# Mutating an antibody Fv against an Mrr-like N-terminal domain

The target was a bacterial restriction system protein with an Mrr-like N-terminal domain, possibly represented here by that domain alone.

Target sequence: MTRYDLPDILYKAIKDMGGQTNIIDVCKYVWEKYKTDLQHSGDLFYSWQYDIRWAATELRKSGRMKAAEISPRGIWEIV

Starting antibody Fv: VH: QVQLQQSGPELVRPGVSVKISCKGSGYTFLYYLMHWVKQSHAESLEWIGVISPMFGLVNYNQKFKDKATMTVDISSSTAYLELARLTSEDSAIYYCARSDLESLAMDYWGQGTLVTVSS VL: DIVMTQTPKFLLVSAGDKVTITCKASQSIDDFLTWYQQKPGQSPKLLIYYASRRYAGVPDRFTGSGYGTDFTFTISTVQAEDLAVYFCQQTVQLPVTFGGGTKVEIK

Modelled complex:
């Protein structure tokens, strides 16, 4: 798994949680579902929580996630 | 009221280690990151690293990888910074600071711990 | 590592003046730019995050703007209590990195 897998993983995580969630619950979801994959992904094992933030930016740039200004602070919402 | 309380100043000789504590109160310790920052003089802030209490994951600035060890004790809401093999270059004020995971903006800082390494 | 170049290093101004500090990143950091204030003898305090969002309780005279590599911090009408060192910081990636600081003095 690489950081470039994270945008689609993030989208699915938000969708599975009803289309909106917070970053803490995203990180719990990703850890619970992908822990084994992360453990075999080299440096991503240590950085994935921070790379999820980049993944959110990529989803926003592509129009798949609501802009940070539109969503309440700490809330991530798919379009 | 969020507060980060650091241990007191350290005056030590070269070659020893010190361990600085940072006790968090007034918030859910598990949900926030803890950063450590070195200030050698008024216009010099250097990031040492961050620890994620929820997952027990640490990230060091490569510059400090062989100098610093960060740990947490979740049950006491306390973060620790250990500095090894101290030299005069390690004399500085050391801060703990918390952040949320999204912004990484350090919204609360400890009062700082002065470390003085003298021969 | 992302280098943050902060200018100017020093400002001497009168109360009521406008203060402008710039911060330039060596590569795009989008809007992951944070501003801190450190008054003499105190710990740093968060003023602005995400380039332009004021932290709770921060007065309206403190503003930030920018995206990508070029960022500006402004004090619209400086007051005596604004004597401090100001730091920018990028938070787009680890290691997070600080600017070199701007010392603001009030004459």
């Amino acid at each position: 798994m690489t950081r470039y897998d994270l945008p689609d993983i993030l989208y699915k995580a938000i969708k599975d949680m009803g289309g909106q969630t917070n970053i803490i619950d995203v990180c719990k979801y990703v850890w619970e579902k992908y822990k084994t994959d992360l453990q075999h992904s080299g440096d991503l094992f240590y950085s994935w929580q921070y790379d999820i933030r980049w993944a959110a930016t990529e989803l926003r740039k592509s129009g798949r996630m609501k802009a940070a200004e539109i969503s309440p602070r700490g809330i991530w919402e798919i379009v | 009221q969020v507060q980060l309380q650091q241990s007191g100043p350290e005056l030590v000789r070269p070659g020893v280690s010190v361990k600085i504590s940072c006790k968090g109160s007034g918030y859910t310790f598990l949900y926030y990151l803890m950063h450590w920052v070195k200030q050698s003089h008024a216009e010099s802030l250097e990031w040492i690293g961050v620890i994620s209490p929820m997952f027990g994951l640490v990230n060091y600035n490569q510059k400090f990888k062989d100098k610093a060890t960060m740990t947490v004790d979740i049950s006491s809401s306390t973060a620790y910074l250990e500095l090894a093999r101290l030299t005069s270059e390690d004399s500085a004020i050391y801060y703990c600071a918390r952040s949320d995971l999204e912004s990484l903006a350090m919204d609360y800082w400890g009062q700082g711990t002065l470390v003085t390494v003298s021969s | 590592d992302i280098v943050m170049t902060q200018t100017p290093k020093f400002l001497l101004v009168s109360a009521g003046d406008k203060v402008t500090i710039t911060c330039k990143a060596s590569q795009s950091i989008d809007d992951f730019l944070t501003w801190y204030q450190q008054k003499p003898g105190q710990s740093p305090k968060l003023l602005i995050y995400y380039a332009s969002r004021r932290y709770a309780g921060v007065p309206d005279r403190f503003t930030g703007s920018g995206y990508g590599t070029d960022f500006t911090f402004t004090i619209s009408t400086v007051q005596a209590e604004d004597l401090a060192v100001y730091f920018c910081q990028q938070t787009v990636q680890l290691p997070v990195t600080f600017g070199g600081g701007t010392k603001v003095e009030i004459k």

The site spanned helical target residues, among them I23, I24, K28, W31, F45 through Y50, R53 and R60, together with loop residues R73, G74 and W76. It thus combined aromatic and aliphatic surface with several positive charges.

All structures and effects on binding described here were computed, and none was measured. Antibody residues are labeled heavy or light and numbered sequentially along each chain. Each variant was made from the current lead, initially the starting Fv, and compared with it. A mutation was carried forward only where stated.

## Light CDR1 at the edge of the site

Light D30->Y left predicted affinity essentially unchanged. The aspartate had only grazed target T57 and K61, whereas the tyrosine rested against T57. This added contact at the rim apparently counted for little, and the aspartate stayed.

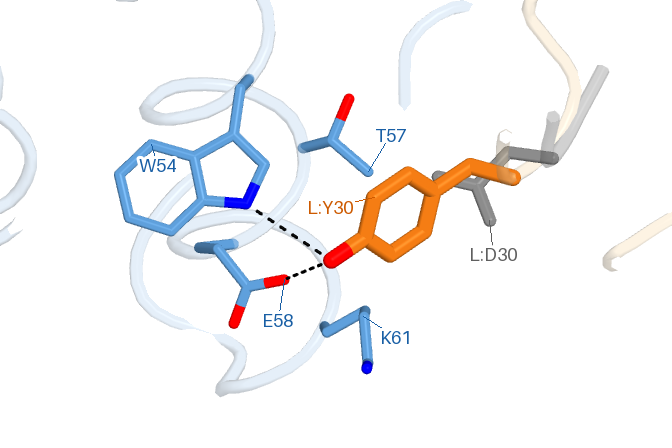
Light D30->Y beside target W54, T57, E58 and K61, with the old side chain gray, the new one orange and target residues blue. Here and below, any dashes link polar atoms that lie close in one sampled model; only those that persist from model to model count as bonds in the text.

## Heavy CDR1 and CDR2 along the helices

With heavy L33->D, predicted affinity fell sharply. The leucine had lain against target Y50, and the variant could not be placed reliably on the target. A carboxylate is costly to remove from water, and an aromatic ring probably offered it little compensation.

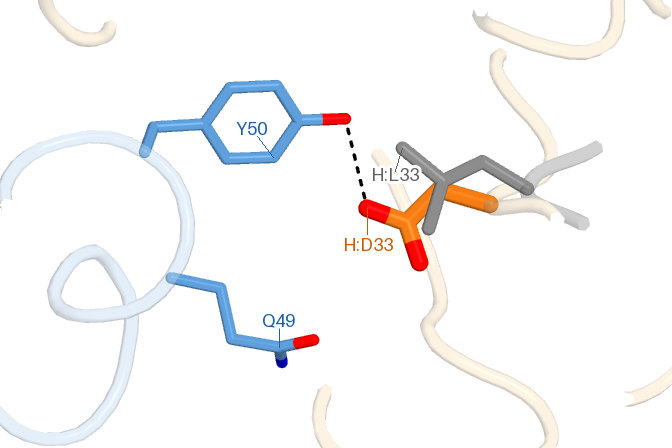
Heavy L33->D near target Q49 and Y50.

Heavy F55->V was computed to be strongly unfavorable. The phenyl ring had nestled among target C27, W31, W48 and Q49, but the valine variant gave no trustworthy complex. Valine is also hydrophobic, so the likely deficit was the ring's reach and broad, flat face.

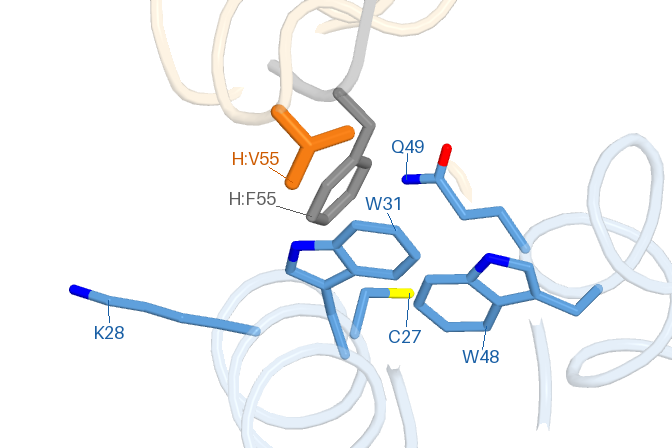
Heavy F55->V among target C27, K28, W31, W48 and Q49.

Heavy L57->K scored far below the current lead. Leucine had covered target F45, and with lysine the binding arrangement became uncertain. An unbranched side chain ending in a charge was presumably a poor substitute on this aromatic patch.

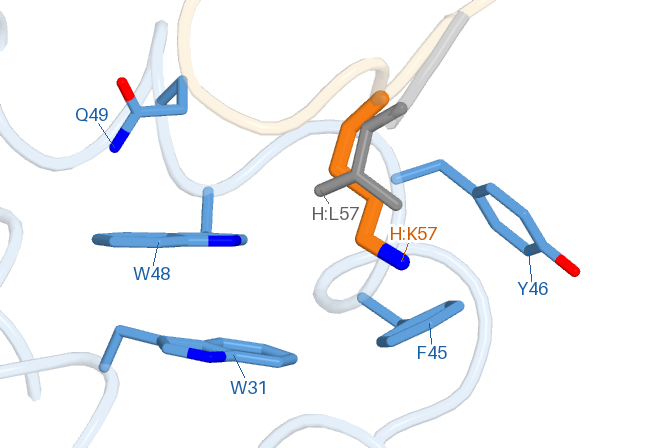
Heavy L57->K near target W31, F45, Y46, W48 and Q49.

Heavy M54->Q brought a large decrease in predicted affinity. Methionine had leaned on target K28, and no dependable pose emerged with glutamine. The two are similar in length, which suggested that the position favored nonpolar contact, perhaps with the hydrocarbon stem of the lysine.

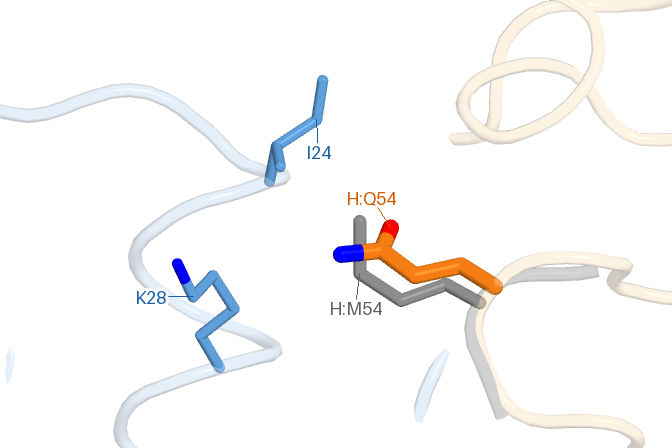
Heavy M54->Q beside target I24 and K28.

## Heavy CDR3 and the light chain around the target arginines

Light Y49->L was inferior by the score. This framework tyrosine had both hydrogen-bonded to target R73 and pressed against it, while leucine kept no stable contact with the target. Being shorter and lacking a hydroxyl, it appeared unable to take over either role.

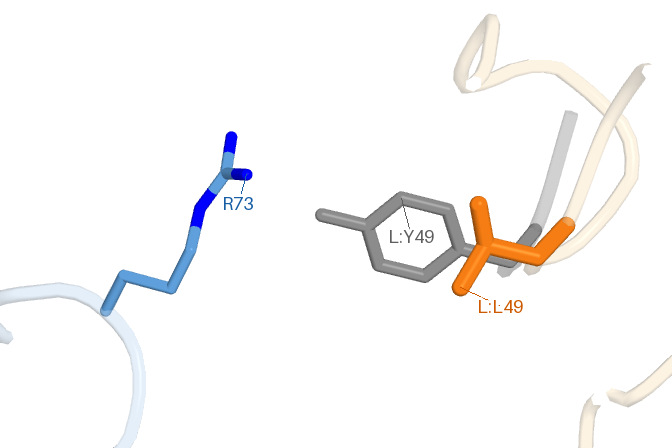
Light Y49->L next to target R73.

For heavy L101->Y, predicted affinity dropped steeply. The leucine had fitted among target I23, Q49 and Y50, with a backbone hydrogen bond to target R53. The tyrosine variant had no convincing docked structure, possibly because its long, rigid ring crowded this central space.

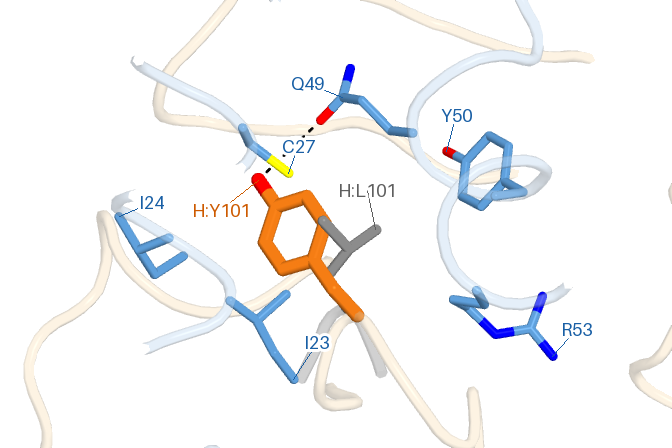
Heavy L101->Y amid target I23, I24, C27, Q49, Y50 and R53.

Light F32->Y increased predicted affinity and became the current lead. Both rings lay against target R53, and heavy L57 gained contact with target W48 elsewhere. Tyrosine may have been the better partner for the arginine's positive group, but no hydrogen bond from its hydroxyl appeared, and the contacts left the cause unsettled.

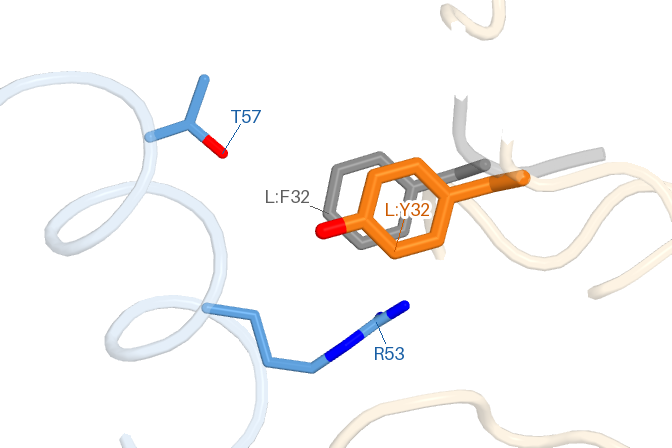
Light F32->Y beside target R53 and T57.

Heavy E102->S scored far below this new lead. The glutamate had hydrogen-bonded to target W76 and lain against it, and had also made a backbone hydrogen bond with target R53. With serine, the complex was poorly defined. The short side chain probably could not reach W76, and it also removed a negative charge from an arginine-rich area.

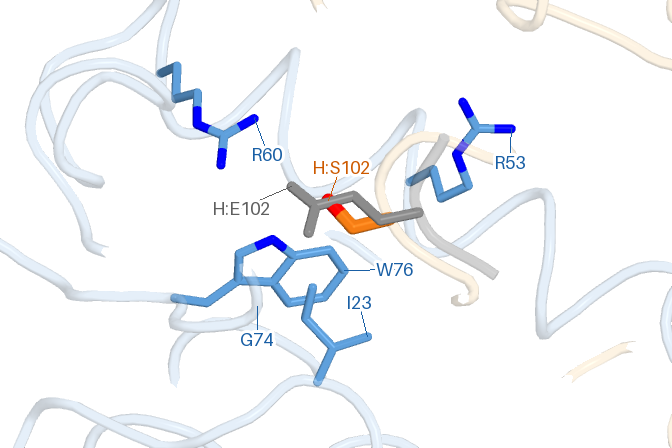
Heavy E102->S near target I23, R53, R60, G74 and W76.

## Heavy CDR1 and CDR2 around target I24, W48 and Y50

Predicted affinity fell with heavy L33->N. Where leucine had sat firmly on target Y50, asparagine only brushed Q49 and Y50. Heavy L101 lost those same two residues, and heavy L57 lost target W48. New contacts from heavy L101 to target I24, and a salt bridge from heavy E102 to target R60, did not compensate. Even without a charge, a polar group seemed ill suited here.

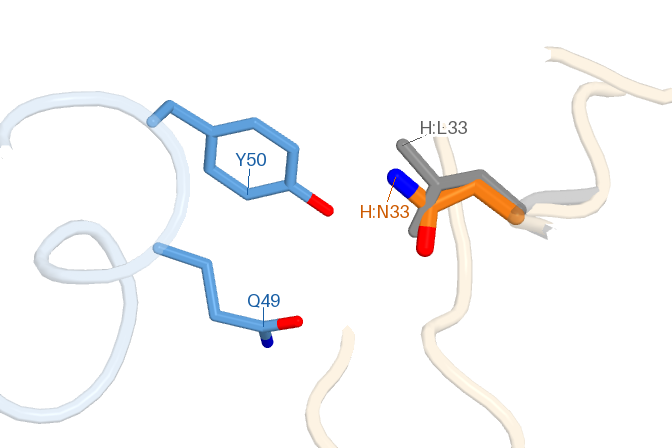
Heavy L33->N facing target Q49 and Y50.

Heavy Y31->D was computed to be favorable and joined light Y32 in the current lead. Aspartate touched target I24, just as tyrosine had, so the contacts did not explain the gain. A negative charge may have complemented nearby target K28, although no salt bridge was modelled.

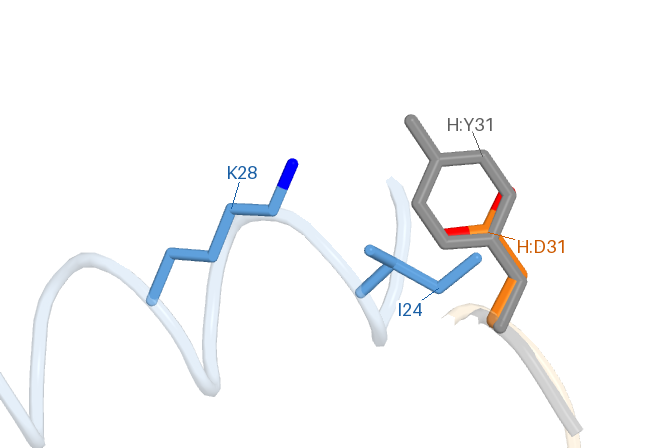
Heavy Y31->D beside target I24 and K28.

Heavy F55->M caused a large fall in predicted affinity. In place of the ring's fit against target C27, W31, W48 and Q49, there was no reliable bound arrangement. Methionine is longer and more flexible than valine, yet it fared poorly too, strengthening the inference that this pocket favored an aromatic shape.

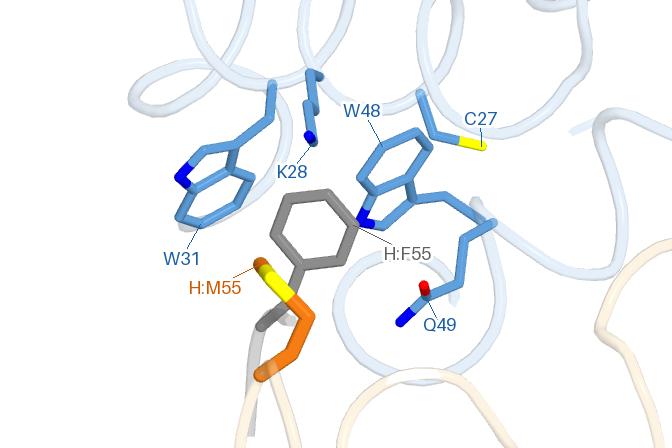
Heavy F55->M among target C27, K28, W31, W48 and Q49.

Heavy L33->G scored below the current lead. Removing the side chain ended its contact with target Y50, and heavy L101 lost target Q49, Y50 and its backbone hydrogen bond to R53. Heavy N59 gained packing on target Y46, and heavy E102 on target I23, but the missing nonpolar bulk apparently mattered more.

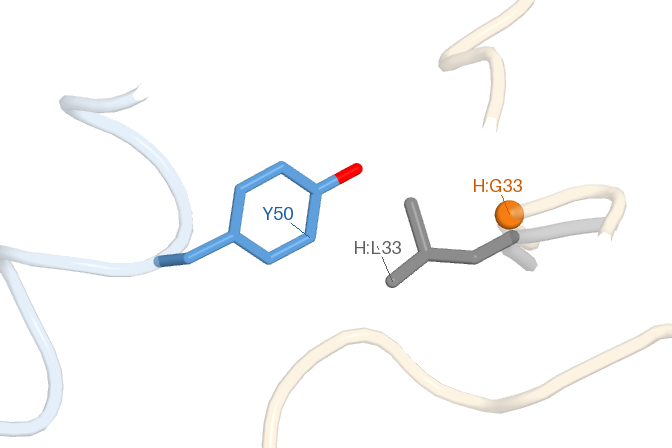
Heavy L33->G opposite target Y50.

Heavy L33->F scored about level with the current lead, and leucine was retained. The ring kept target Y50 and added Q49, while heavy L101 gave up both. Heavy M54 and L101 picked up target I24, and heavy D100 formed a salt bridge with target R73, but heavy N59 lost its hydrogen bond to the target Y46 backbone. A larger hydrophobic residue thus seemed to redistribute contacts without net benefit.

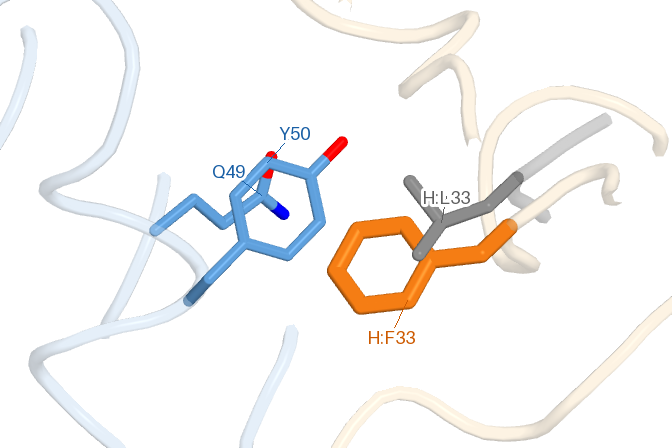
Heavy L33->F against target Q49 and Y50.

## The surroundings of target R53 and R73

Heavy S103->E was far inferior by the score. Serine had scarcely met target R53, whereas glutamate formed a salt bridge with target R73, and heavy E102 gained target I23. However, heavy L101 lost both its packing and its backbone hydrogen bond with target R53, and heavy V50 came off target Y50. The new ion pair may have come at the expense of the loop's central fit.

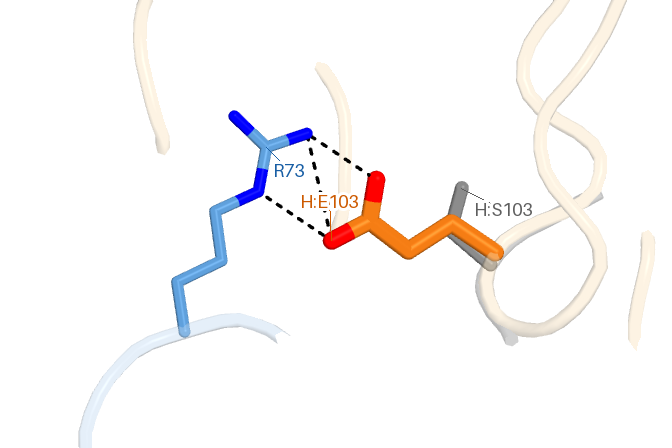
Heavy S103->E near target R73.

The reversion light Y32->F decreased predicted affinity. Either ring still lay on target R53, but heavy L101 lost its packing against that arginine, while heavy E102 gained target I23. The preference for tyrosine therefore held with heavy D31 present, perhaps through a subtle effect on how the neighboring residues met target R53.

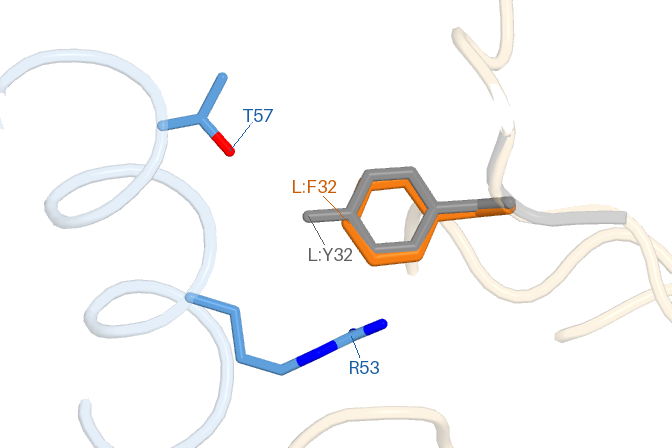
Light Y32->F beside target R53 and T57.

Light Y49->E was computed to be unfavorable. A salt bridge with target R73 replaced the tyrosine's hydrogen bond and ring contact. Heavy L101 gained target I24 and heavy E102 gained I23, but contacts were lost between heavy V50 and target Y50, heavy L57 and target W48, and heavy L101 and target Q49. Together with the leucine result, this suggested that target R73 was best served by a ring and a polar group combined.

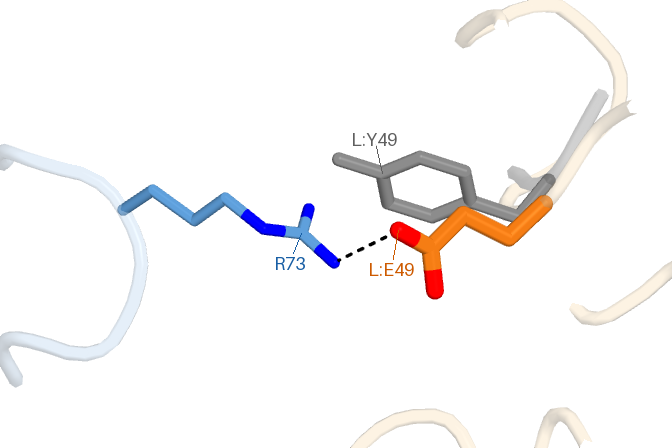
Light Y49->E next to target R73.

## The complex and the target's preferences

The best design carried light F32->Y/heavy Y31->D. It scored far above the starting Fv, and its interface was predicted with confidence.

Final sequence: VH: QVQLQQSGPELVRPGVSVKISCKGSGYTFLDYLMHWVKQSHAESLEWIGVISPMFGLVNYNQKFKDKATMTVDISSSTAYLELARLTSEDSAIYYCARSDLESLAMDYWGQGTLVTVSS VL: DIVMTQTPKFLLVSAGDKVTITCKASQSIDDYLTWYQQKPGQSPKLLIYYASRRYAGVPDRFTGSGYGTDFTFTISTVQAEDLAVYFCQQTVQLPVTFGGGTKVEIK

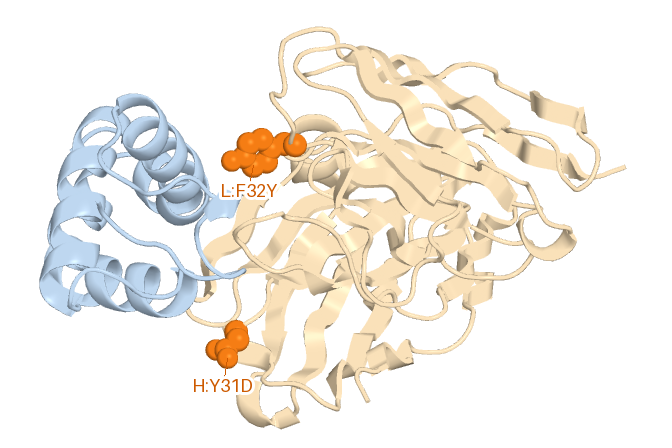
The whole final complex, with the target pale blue, the antibody pale orange and the side chains that differ from the start shown as orange spheres.

On the helical face, the predictions favored a close nonpolar fit: an aromatic ring at heavy 55 against target W31 and W48, leucine at heavy 57 over target F45, and methionine at heavy 54 along target K28. Target Y50 was best met by leucine or phenylalanine at heavy 33, with leucine at heavy 101. Heavy S52 and N59 added hydrogen bonds, and heavy L104 and light L94 also covered target Y50, though these positions were not varied.

Around the target's positive residues, the predictions favored tyrosine at light 32 for R53, tyrosine at light 49 for R73, and glutamate at heavy 102 reaching target W76. They also preferred aspartate to tyrosine at heavy 31 and the small serine to glutamate at heavy 103.

The changes to avoid, by these predictions, were polar or charged residues in the nonpolar core, loss of the ring at heavy 55 or the side chain at heavy 33, and a bulky ring at heavy 101. Salt bridges to target R73 from heavy 103 or light 49 were no substitute for the existing fit.